Binder variants against the response regulatory domain of Salmonella typhi QseB

Target, the response regulatory domain of transcriptional regulatory protein QseB: RILLVEDDTLIGDGIKAGLSKMGFSVDWFTEGRPGKEALYSAPYDAVILDLTLPGMDGRDILREWREKGKQEPVLILTARDALAERVEGLRLGADDYLCKPFALIEVAARLEALV

Starting design, a minibinder of 94 residues: QRYRWRVKFDDPSDTLPGAPEDGGVLWVGEFRKVDDPDPDATFSVIVFYPDEDDYENGTFYIYVSEPVSEDNIRDVLRQLGVDPDAADIERVPQ

Co-folded model of the target and the binder:
């Protein structure tokens, strides 16, 4: 079971559809607050988290999860030239990152490696 | 509000690296608009093969998050390693 927090409806739909075809179960949230609360409400095997969410910084979501003891693997989606963003995300407790654009087979491989 | 473009390689044996032979989403991306001076003006893209028949005929689809010019589609193709002049690019209804 995968938690996806991604506000872009095209990107989110593409990830959910692509991963579902590969056998993943994806719960997709387009807003940061409902996405943040979902990890407290249900068990997930991994999380895909976009840091750039309207009205809420994805880094704050990750920080809160780790502070409250949630240890589920987190894959961050980042912009192409985001070295500082990658370093900051890993320091906040992310397990891996993925730069846009990306292939769906790469997402699946990274999720499998984190589990 | 989804907009899509059909891309058909002039050589039907051509395909994108990693294309799913029985169909599916290949790429997800965010690209900067080539005809907007704002460096933060971007649009989202899915590259999609509907089924095996389209795969075998060198055909795939680019879905975009908003209306963009063909120049933006041509730029996406170049970034995917496709010569846009080696393919037929057509905007199609949803």
């Amino acid at each position: 079971r995968i938690l996806l927090v991604e506000d872009d409806t095209l990107i989110g739909d593409g990830i959910k559809a692509g991963l579902s075809k590969m056998g993943f179960s994806v719960d997709w949230f387009t807003e940061g607050r409902p996405g943040k609360e979902a990890l407290y409400s249900a068990p997930y095997d991994a999380v895909i988290l976009d840091l750039t969410l309207p009205g809420m910084d994805g880094r704050d979501i990750l920080r809160e999860w780790r502070e409250k003891g949630k240890q589920e693997p987190v894959l961050i989606l980042t912009a192409r030239d985001a070295l500082a963003e990658r370093v900051e995300g890993l320091r906040l407790g992310a397990d891996d990152y993925l730069c846009k654009p990306f292939a769906l087979i790469e997402v699946a491989a990274r999720l499998e490696a984190l589990v | 509000q989804r907009y899509r473009w059909r891309v058909k390689f002039d050589d039907p044996s051509d395909t994108l690296p990693g294309a799913p032979e029985d169909g599916g989403v290949l790429w997800v991306g965010e690209f900067r608009k080539v005809d907007d001076p704002d460096p933060d003006a971007t649009f989202s893209v899915i590259v999609f093969y509907p089924d095996e028949d389209d795969y075998e005929n060198g055909t795939f689809y680019i879905y975009v998050s908003e209306p963009v010019s063909e120049d933006n589609i041509r730029d996406v193709l170049r970034q995917l390693g496709v010569d846009p002049d080696a393919a037929d690019i057509e905007r199609v209804p949803q």

The site on the target has two main parts. One runs from the loop residue D8 into a helix bearing T9, L10, I11, D13, G14, G18 and K21. The other is the loop from K100 to A103, which leads into a helix at L104. In the starting design, binder strand 2 lies along this second part, with L26 and V28 forming backbone hydrogen bonds to target L104 and F102, respectively. Binder S44 and I46, on strand 3, and the loop residue R2 face the first part.

All structures and binding effects described here are computed, and none should be taken as an experimental result. Each mutant is made from, and compared with, the template, meaning the best design up to that point. Edited positions always belong to the binder.

1. G to D at position 23, together with S to M at position 44, is predicted to be severely damaging. In the template, the backbone of loop residue G23 hydrogen bonds to target K21, while S44 hydrogen bonds to target D8 and rests against I11. The mutant cannot be placed reliably on the target, so its contacts are unknown. Methionine lacks the serine hydroxyl and aspartate restricts a flexible loop, so either edit could be responsible. The starting design remains the template.

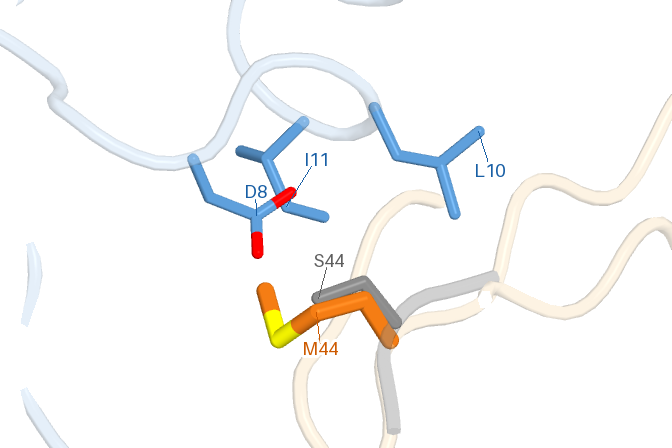
S to M at position 44, with the old side chain in gray, the new one in orange, and target D8, L10 and I11 in blue. The close-ups each come from a single predicted structure, whose polar contacts are dashed; only those that persist from model to model count as bonds in the text.

2. With Y to L at position 63 and S to N at position 65, predicted binding is stronger. Y63, on strand 4, and S65, in the following loop, only graze target L10, whereas both replacements pack against it. Closer enclosure of this hydrophobic side chain probably accounts for the gain, although the two contributions cannot be separated. Both edits are carried forward.

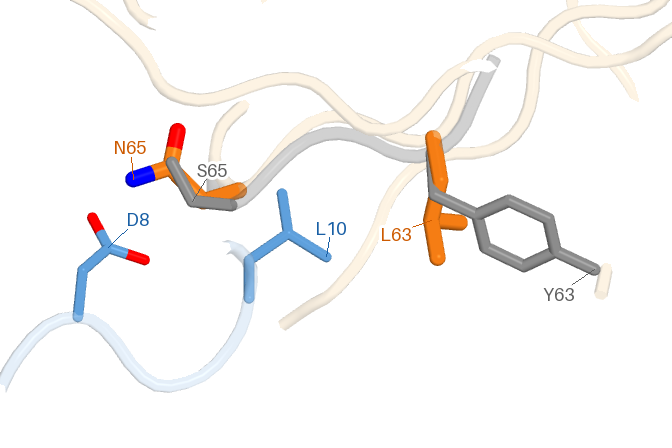
Y to L at position 63 and S to N at position 65, beside target D8 and L10.

3. R to M at position 2 and L to M at position 63 are together predicted to destabilize the complex. R2 forms a salt bridge with target D13 and a hydrogen bond to the backbone of target T9. M2 keeps only the packing against target L10, a residue that M63 also still meets. Binder V28 and I46 lose contact with target G14 as well. The missing polar interactions are a likely cause, and neither edit is kept.

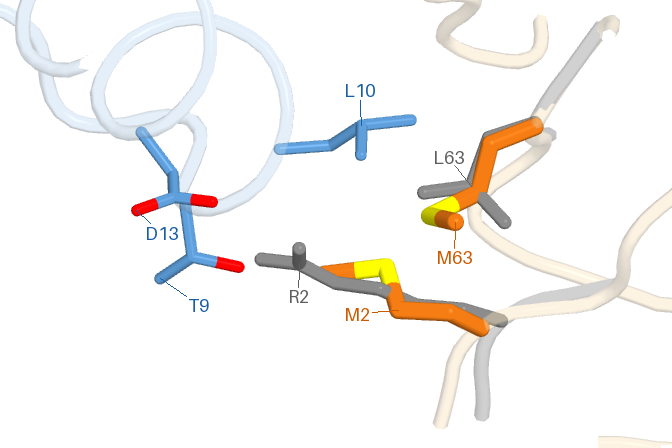
R to M at position 2 and L to M at position 63, with target T9, L10 and D13.

4. The mutant with V to S at position 25 and F to Y at position 31 comes out behind in the prediction. In the template, loop residue V25 lies against target G14 and L104, which the smaller, polar serine scarcely reaches. Y31 preserves the contact of F31 with target P101. Elsewhere, binder V28 leaves target G14, and binder E30 gains a salt bridge with target K100. The lost nonpolar packing appears to outweigh the new charge pair, and the template stands.

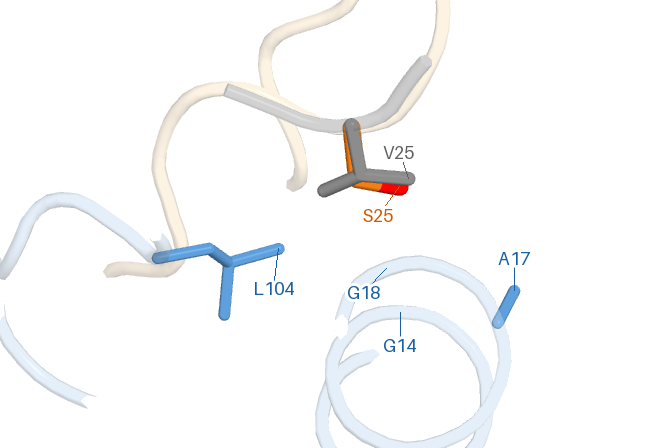
V to S at position 25, near target G14, A17, G18 and L104.

5. Combining W to I at position 27 with V to Q at position 28 makes predicted binding far weaker. W27 covers target P101, F102 and A103, and V28 sits among target I11, G14, F102 and L104. No dependable bound arrangement emerges for the mutant. It plausibly suffers from losing a broad aromatic surface, from placing an amide in nonpolar surroundings, or from both. The edits are dropped.

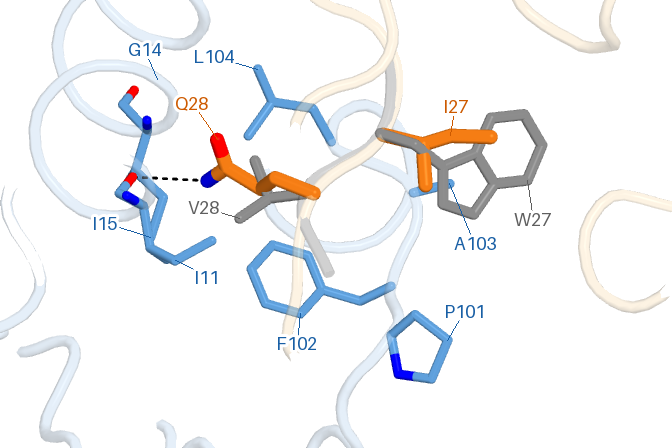
W to I at position 27 and V to Q at position 28, with target I11, G14, I15 and P101 through L104.

6. I to F at position 46 is predicted to be damaging. Phenylalanine meets the same target residues as isoleucine, L10 and G14, and binder V25 gains a contact with target G18. These contacts do not explain the loss, though a rigid ring may fit less comfortably against the helix. I46 is retained.

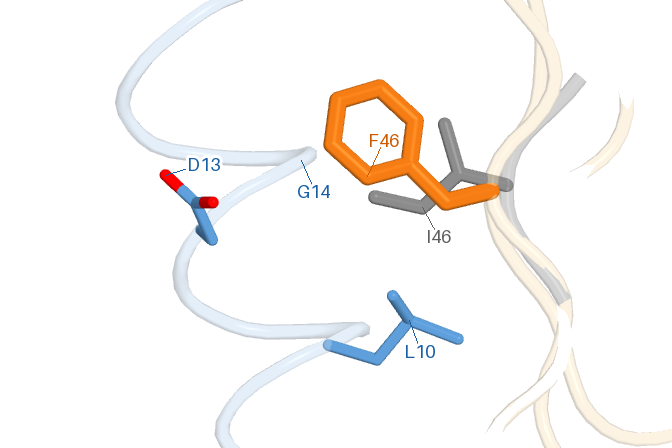
I to F at position 46, facing target L10, D13 and G14.

7. A mutant carrying F to M at position 48 and N to S at position 65 is predicted to bind worse. Position 48, on strand 3, has no consistent target contact with either side chain. Serine at 65 gives up most of the packing against target L10, and binder R2 loses both its hydrogen bond to target T9 and its packing against D13. This suggests a role for N65, although an effect of M48 on the binder's fold cannot be excluded. The template is unchanged.

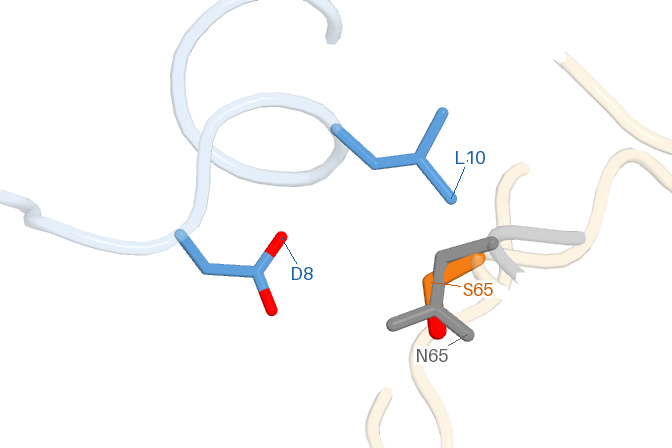
N to S at position 65, next to target D8 and L10.

8. G to Y at position 24 is predicted to be tolerated, with binding about level with the template. Either residue in this loop only brushes target K21. Binder P20 and V25 gain contacts with target I105 and G18, respectively, while binder E30 loses its packing against target K100. The added ring seems to find little to engage, and the edit is not adopted.

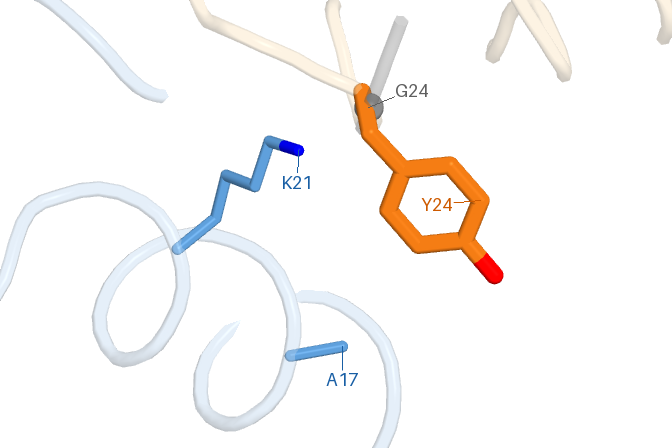
G to Y at position 24, near target A17 and K21.

9. Predicted binding is weaker with W to Y at position 27 and V to F at position 28. Of the tryptophan's contacts, Y27 keeps only target A103. F28 maintains the backbone hydrogen bond to target F102 and reaches target I15 and V107, but it and binder I46 both lose target G14. Binder R2 stops packing against target D13, and binder E30 approaches the like-charged target D8. The larger residue at 28 may shift the binder on the site, and neither edit is kept.

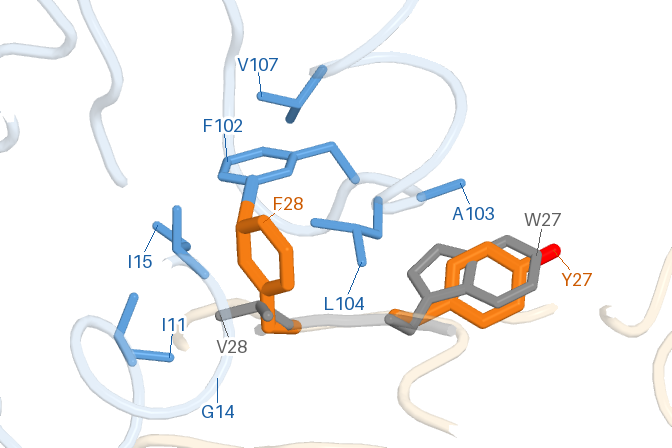
W to Y at position 27 and V to F at position 28, among target I11, G14, I15, F102, A103, L104 and V107.

10. E to D at position 30, paired with I to W at position 46, is predicted to destabilize the complex greatly. In the template, E30 on strand 2 leans on target K100, and I46 meets target L10 and G14. The mutant's placement is too uncertain to interpret. Crowding by tryptophan would be consistent with mutant 6, but the shortened acidic side chain may also contribute. The template stands.

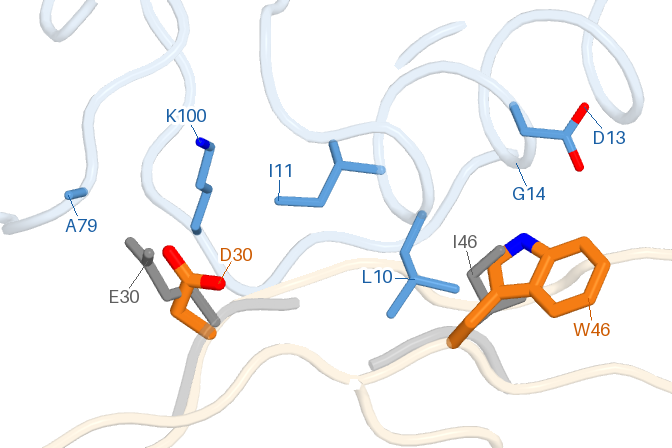
E to D at position 30 and I to W at position 46, with target L10, I11, D13, G14, A79 and K100.

11. L to A at position 26 is predicted to be highly advantageous. Both residues engage the target through the same backbone hydrogen bond to L104, with no side-chain packing. The new contacts arise elsewhere, as binder V25 reaches target G18 and binder I46 reaches target D13. The benefit therefore seems indirect: a small side chain may let strand 2 and its neighbors settle better against the site. This mutant becomes the template.

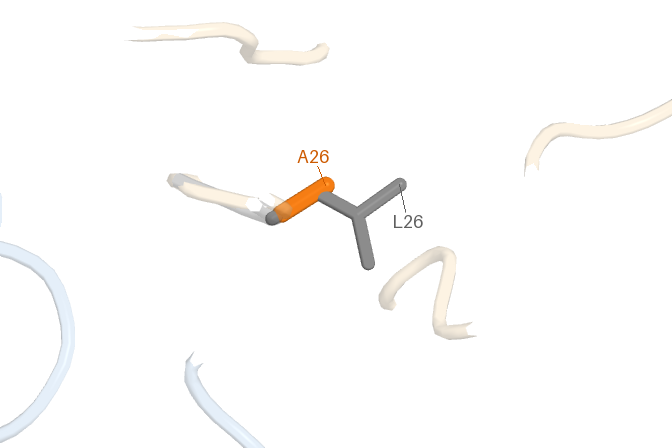
L to A at position 26, with no target residue close enough to be drawn.

12. With N to H at position 65, the binder is predicted to bind worse. Histidine keeps the contact with target L10 and extends to T9, and binder L80 gains a contact with target P101. Binder R2, however, loses its hydrogen bond to the backbone of target T9. The ring may intrude where the arginine binds, trading a directional interaction for less useful packing. N65 is retained.

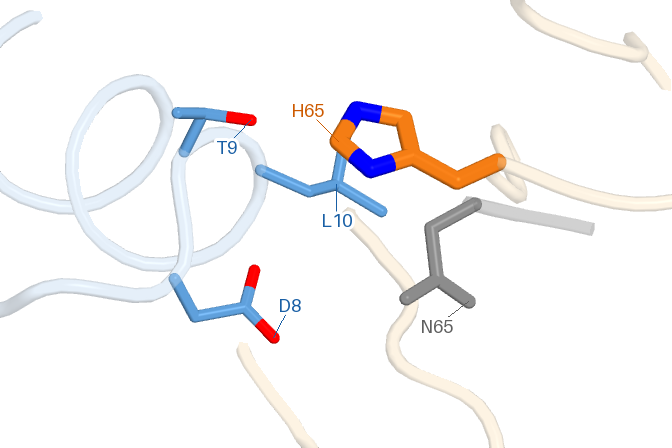
N to H at position 65, beside target D8, T9 and L10.

13. A to L at position 26 with V to L at position 28 comes out far behind in the prediction. Both backbone hydrogen bonds persist, and L28 adds target I15 to the valine's contacts. Binder V25, however, loses target G14 and G18, and binder I46 loses target D13. Reversing the edit of mutant 11 could explain much of the decline, so the effect of L28 itself is unresolved. Neither edit is carried forward.

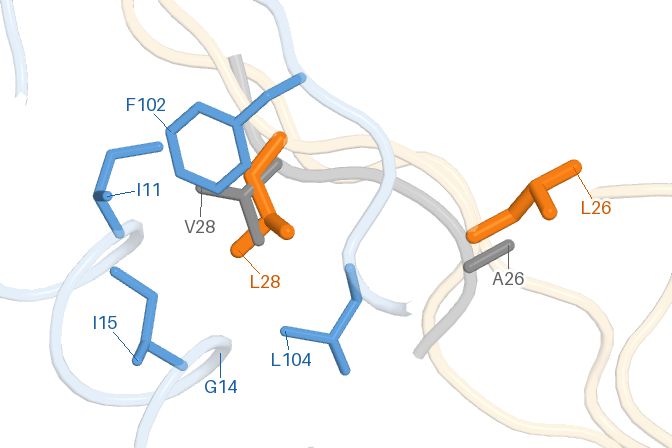
A to L at position 26 and V to L at position 28, with target I11, G14, I15, F102 and L104.

14. A to V at position 26 and N to H at position 65 together make predicted binding much weaker. V26 keeps the backbone hydrogen bond to target L104 and H65 still meets target L10, but binder V25 loses target G18. Because H65 alone costs less in mutant 12, valine probably adds its own penalty, in keeping with a preference for a small residue at 26. The template is unchanged.

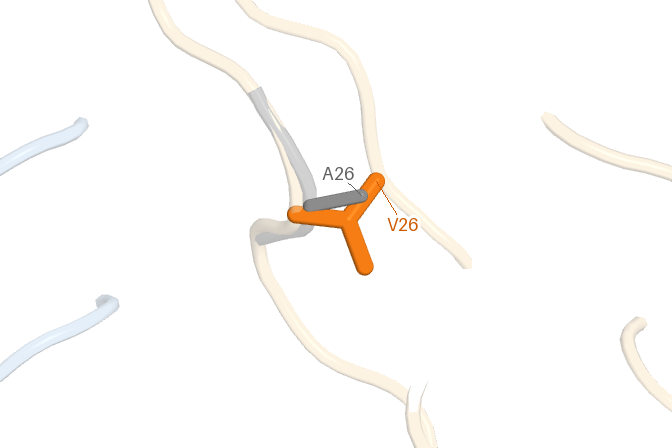
A to V at position 26, where no target residue lies near enough to appear.

15. The pairing of R to L at position 2 with L to Y at position 63 is predicted to be damaging. L2 packs against target L10 but can form neither the salt bridge to target D13 nor the hydrogen bond to T9. Position 63 only skims target L10 in both this template and the mutant. Binder V28 and L80 gain target I15 and P101, respectively, while binder V25 and I46 lose packing along the first target helix. As in mutant 3, removal of the arginine is a likely cause, and both edits are dropped.

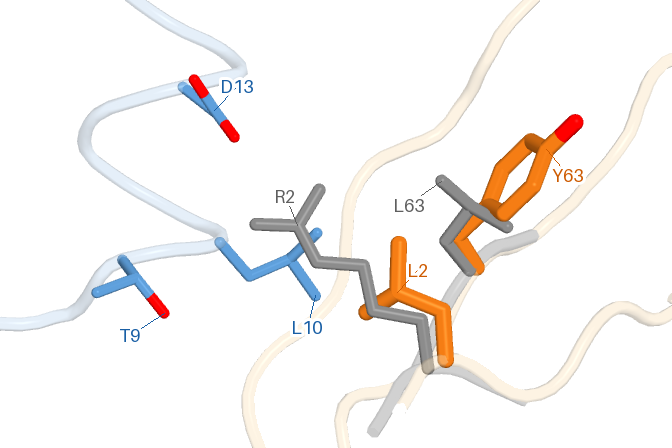
R to L at position 2 and L to Y at position 63, near target T9, L10 and D13.

16. W to V at position 27, with R to K at position 32, is predicted to destabilize the complex. Valine makes only glancing contact with target P101 through L104, and neither residue at 32, on strand 2, engages the target consistently. Binder V28 gains target I15, while binder I46 loses target D13. The simplest reading is that valine is too small to cover the target loop as tryptophan does. The template stands.

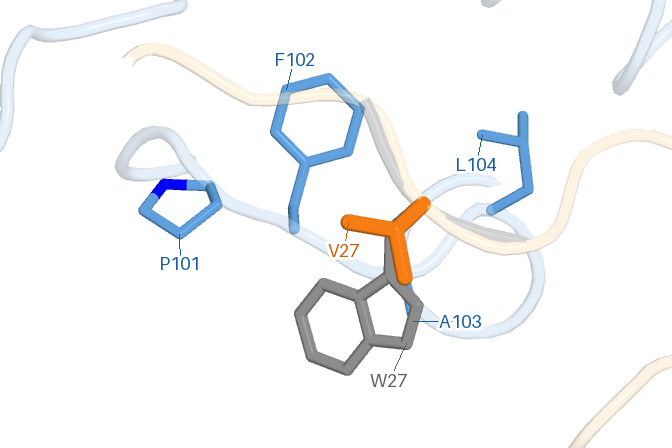
W to V at position 27, alongside target P101, F102, A103 and L104.

17. The mutant with V to W at position 28 is predicted to bind far worse. Valine fits among target I11, G14, F102 and L104 while its backbone pairs with F102, whereas tryptophan yields no trustworthy model of the complex. The indole is probably too large for this space. V28 is retained.

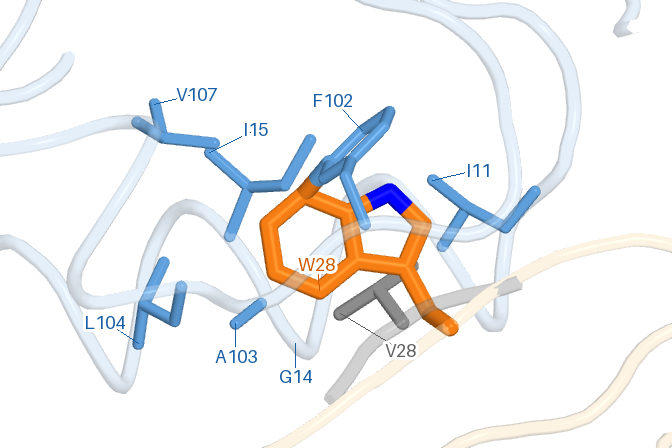
V to W at position 28, among target I11, G14, I15, F102, A103, L104 and V107.

18. W to A at position 27 and S to E at position 44 are jointly predicted to be very damaging. How this mutant would sit on the target is unresolved. Alanine removes the ring that covers target P101 to A103, and glutamate puts a negative charge where serine hydrogen bonds to the acidic target D8. Either could account for the result, and neither is kept.

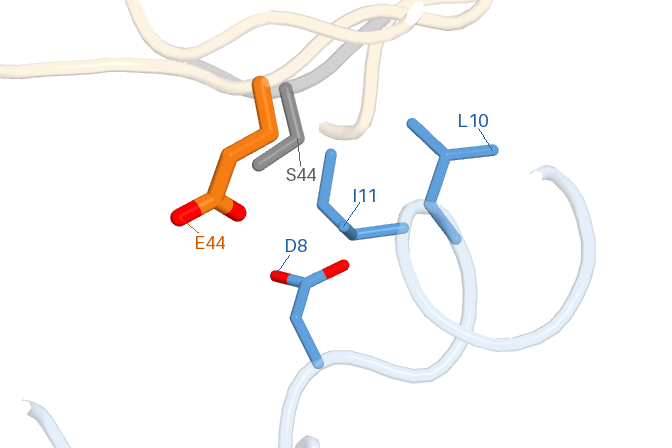
S to E at position 44, facing target D8, L10 and I11.

The best design overall is mutant 11, which differs from the start by L to A at position 26, Y to L at position 63 and S to N at position 65. Its predicted binding is far stronger than that of the starting design, and its interface is modelled with confidence.

Final design: QRYRWRVKFDDPSDTLPGAPEDGGVAWVGEFRKVDDPDPDATFSVIVFYPDEDDYENGTFYILVNEPVSEDNIRDVLRQLGVDPDAADIERVPQ

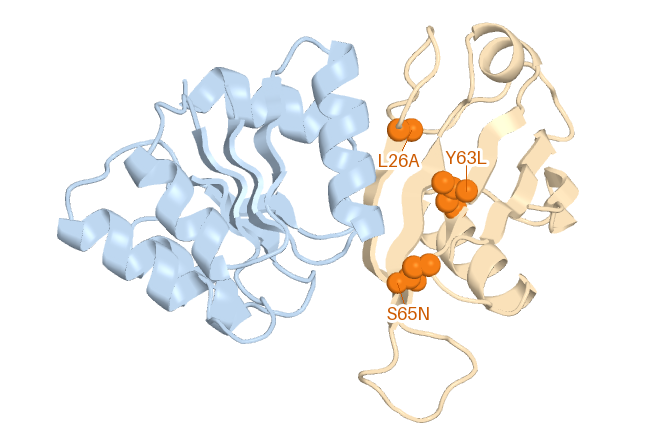
The whole final complex, with the target in pale blue, the binder in pale orange and the side chains that differ from the start as orange spheres.

The predictions favor a binder whose strand 2 pairs with the backbone of target F102 and L104, with side chains closely matched in size to the site. Position 26 does best with alanine, ahead of leucine and apparently valine. Position 28 suits a compact hydrophobic residue such as valine, and position 27 appears to need a broad ring over target P101 to A103. Branched aliphatic residues at binder positions 25 and 46 cover the helix around target G14, and binder F31 adds packing against target P101.

Around this core, the favored design has arginine at position 2 to engage target D13 and T9, serine at 44 to hydrogen bond to target D8, and leucine at 63 with asparagine at 65 beside target L10. Most of these preferences, like those at 25 and 27, are inferred from paired edits. The clearest things to avoid are added bulk at 26, tryptophan at 28, an aromatic ring at 46 and histidine at 65. Less directly, the predictions also disfavor polar residues at 25 and 28, smaller residues at 27, long or acidic residues at 44, and loss of the positive charge at 2.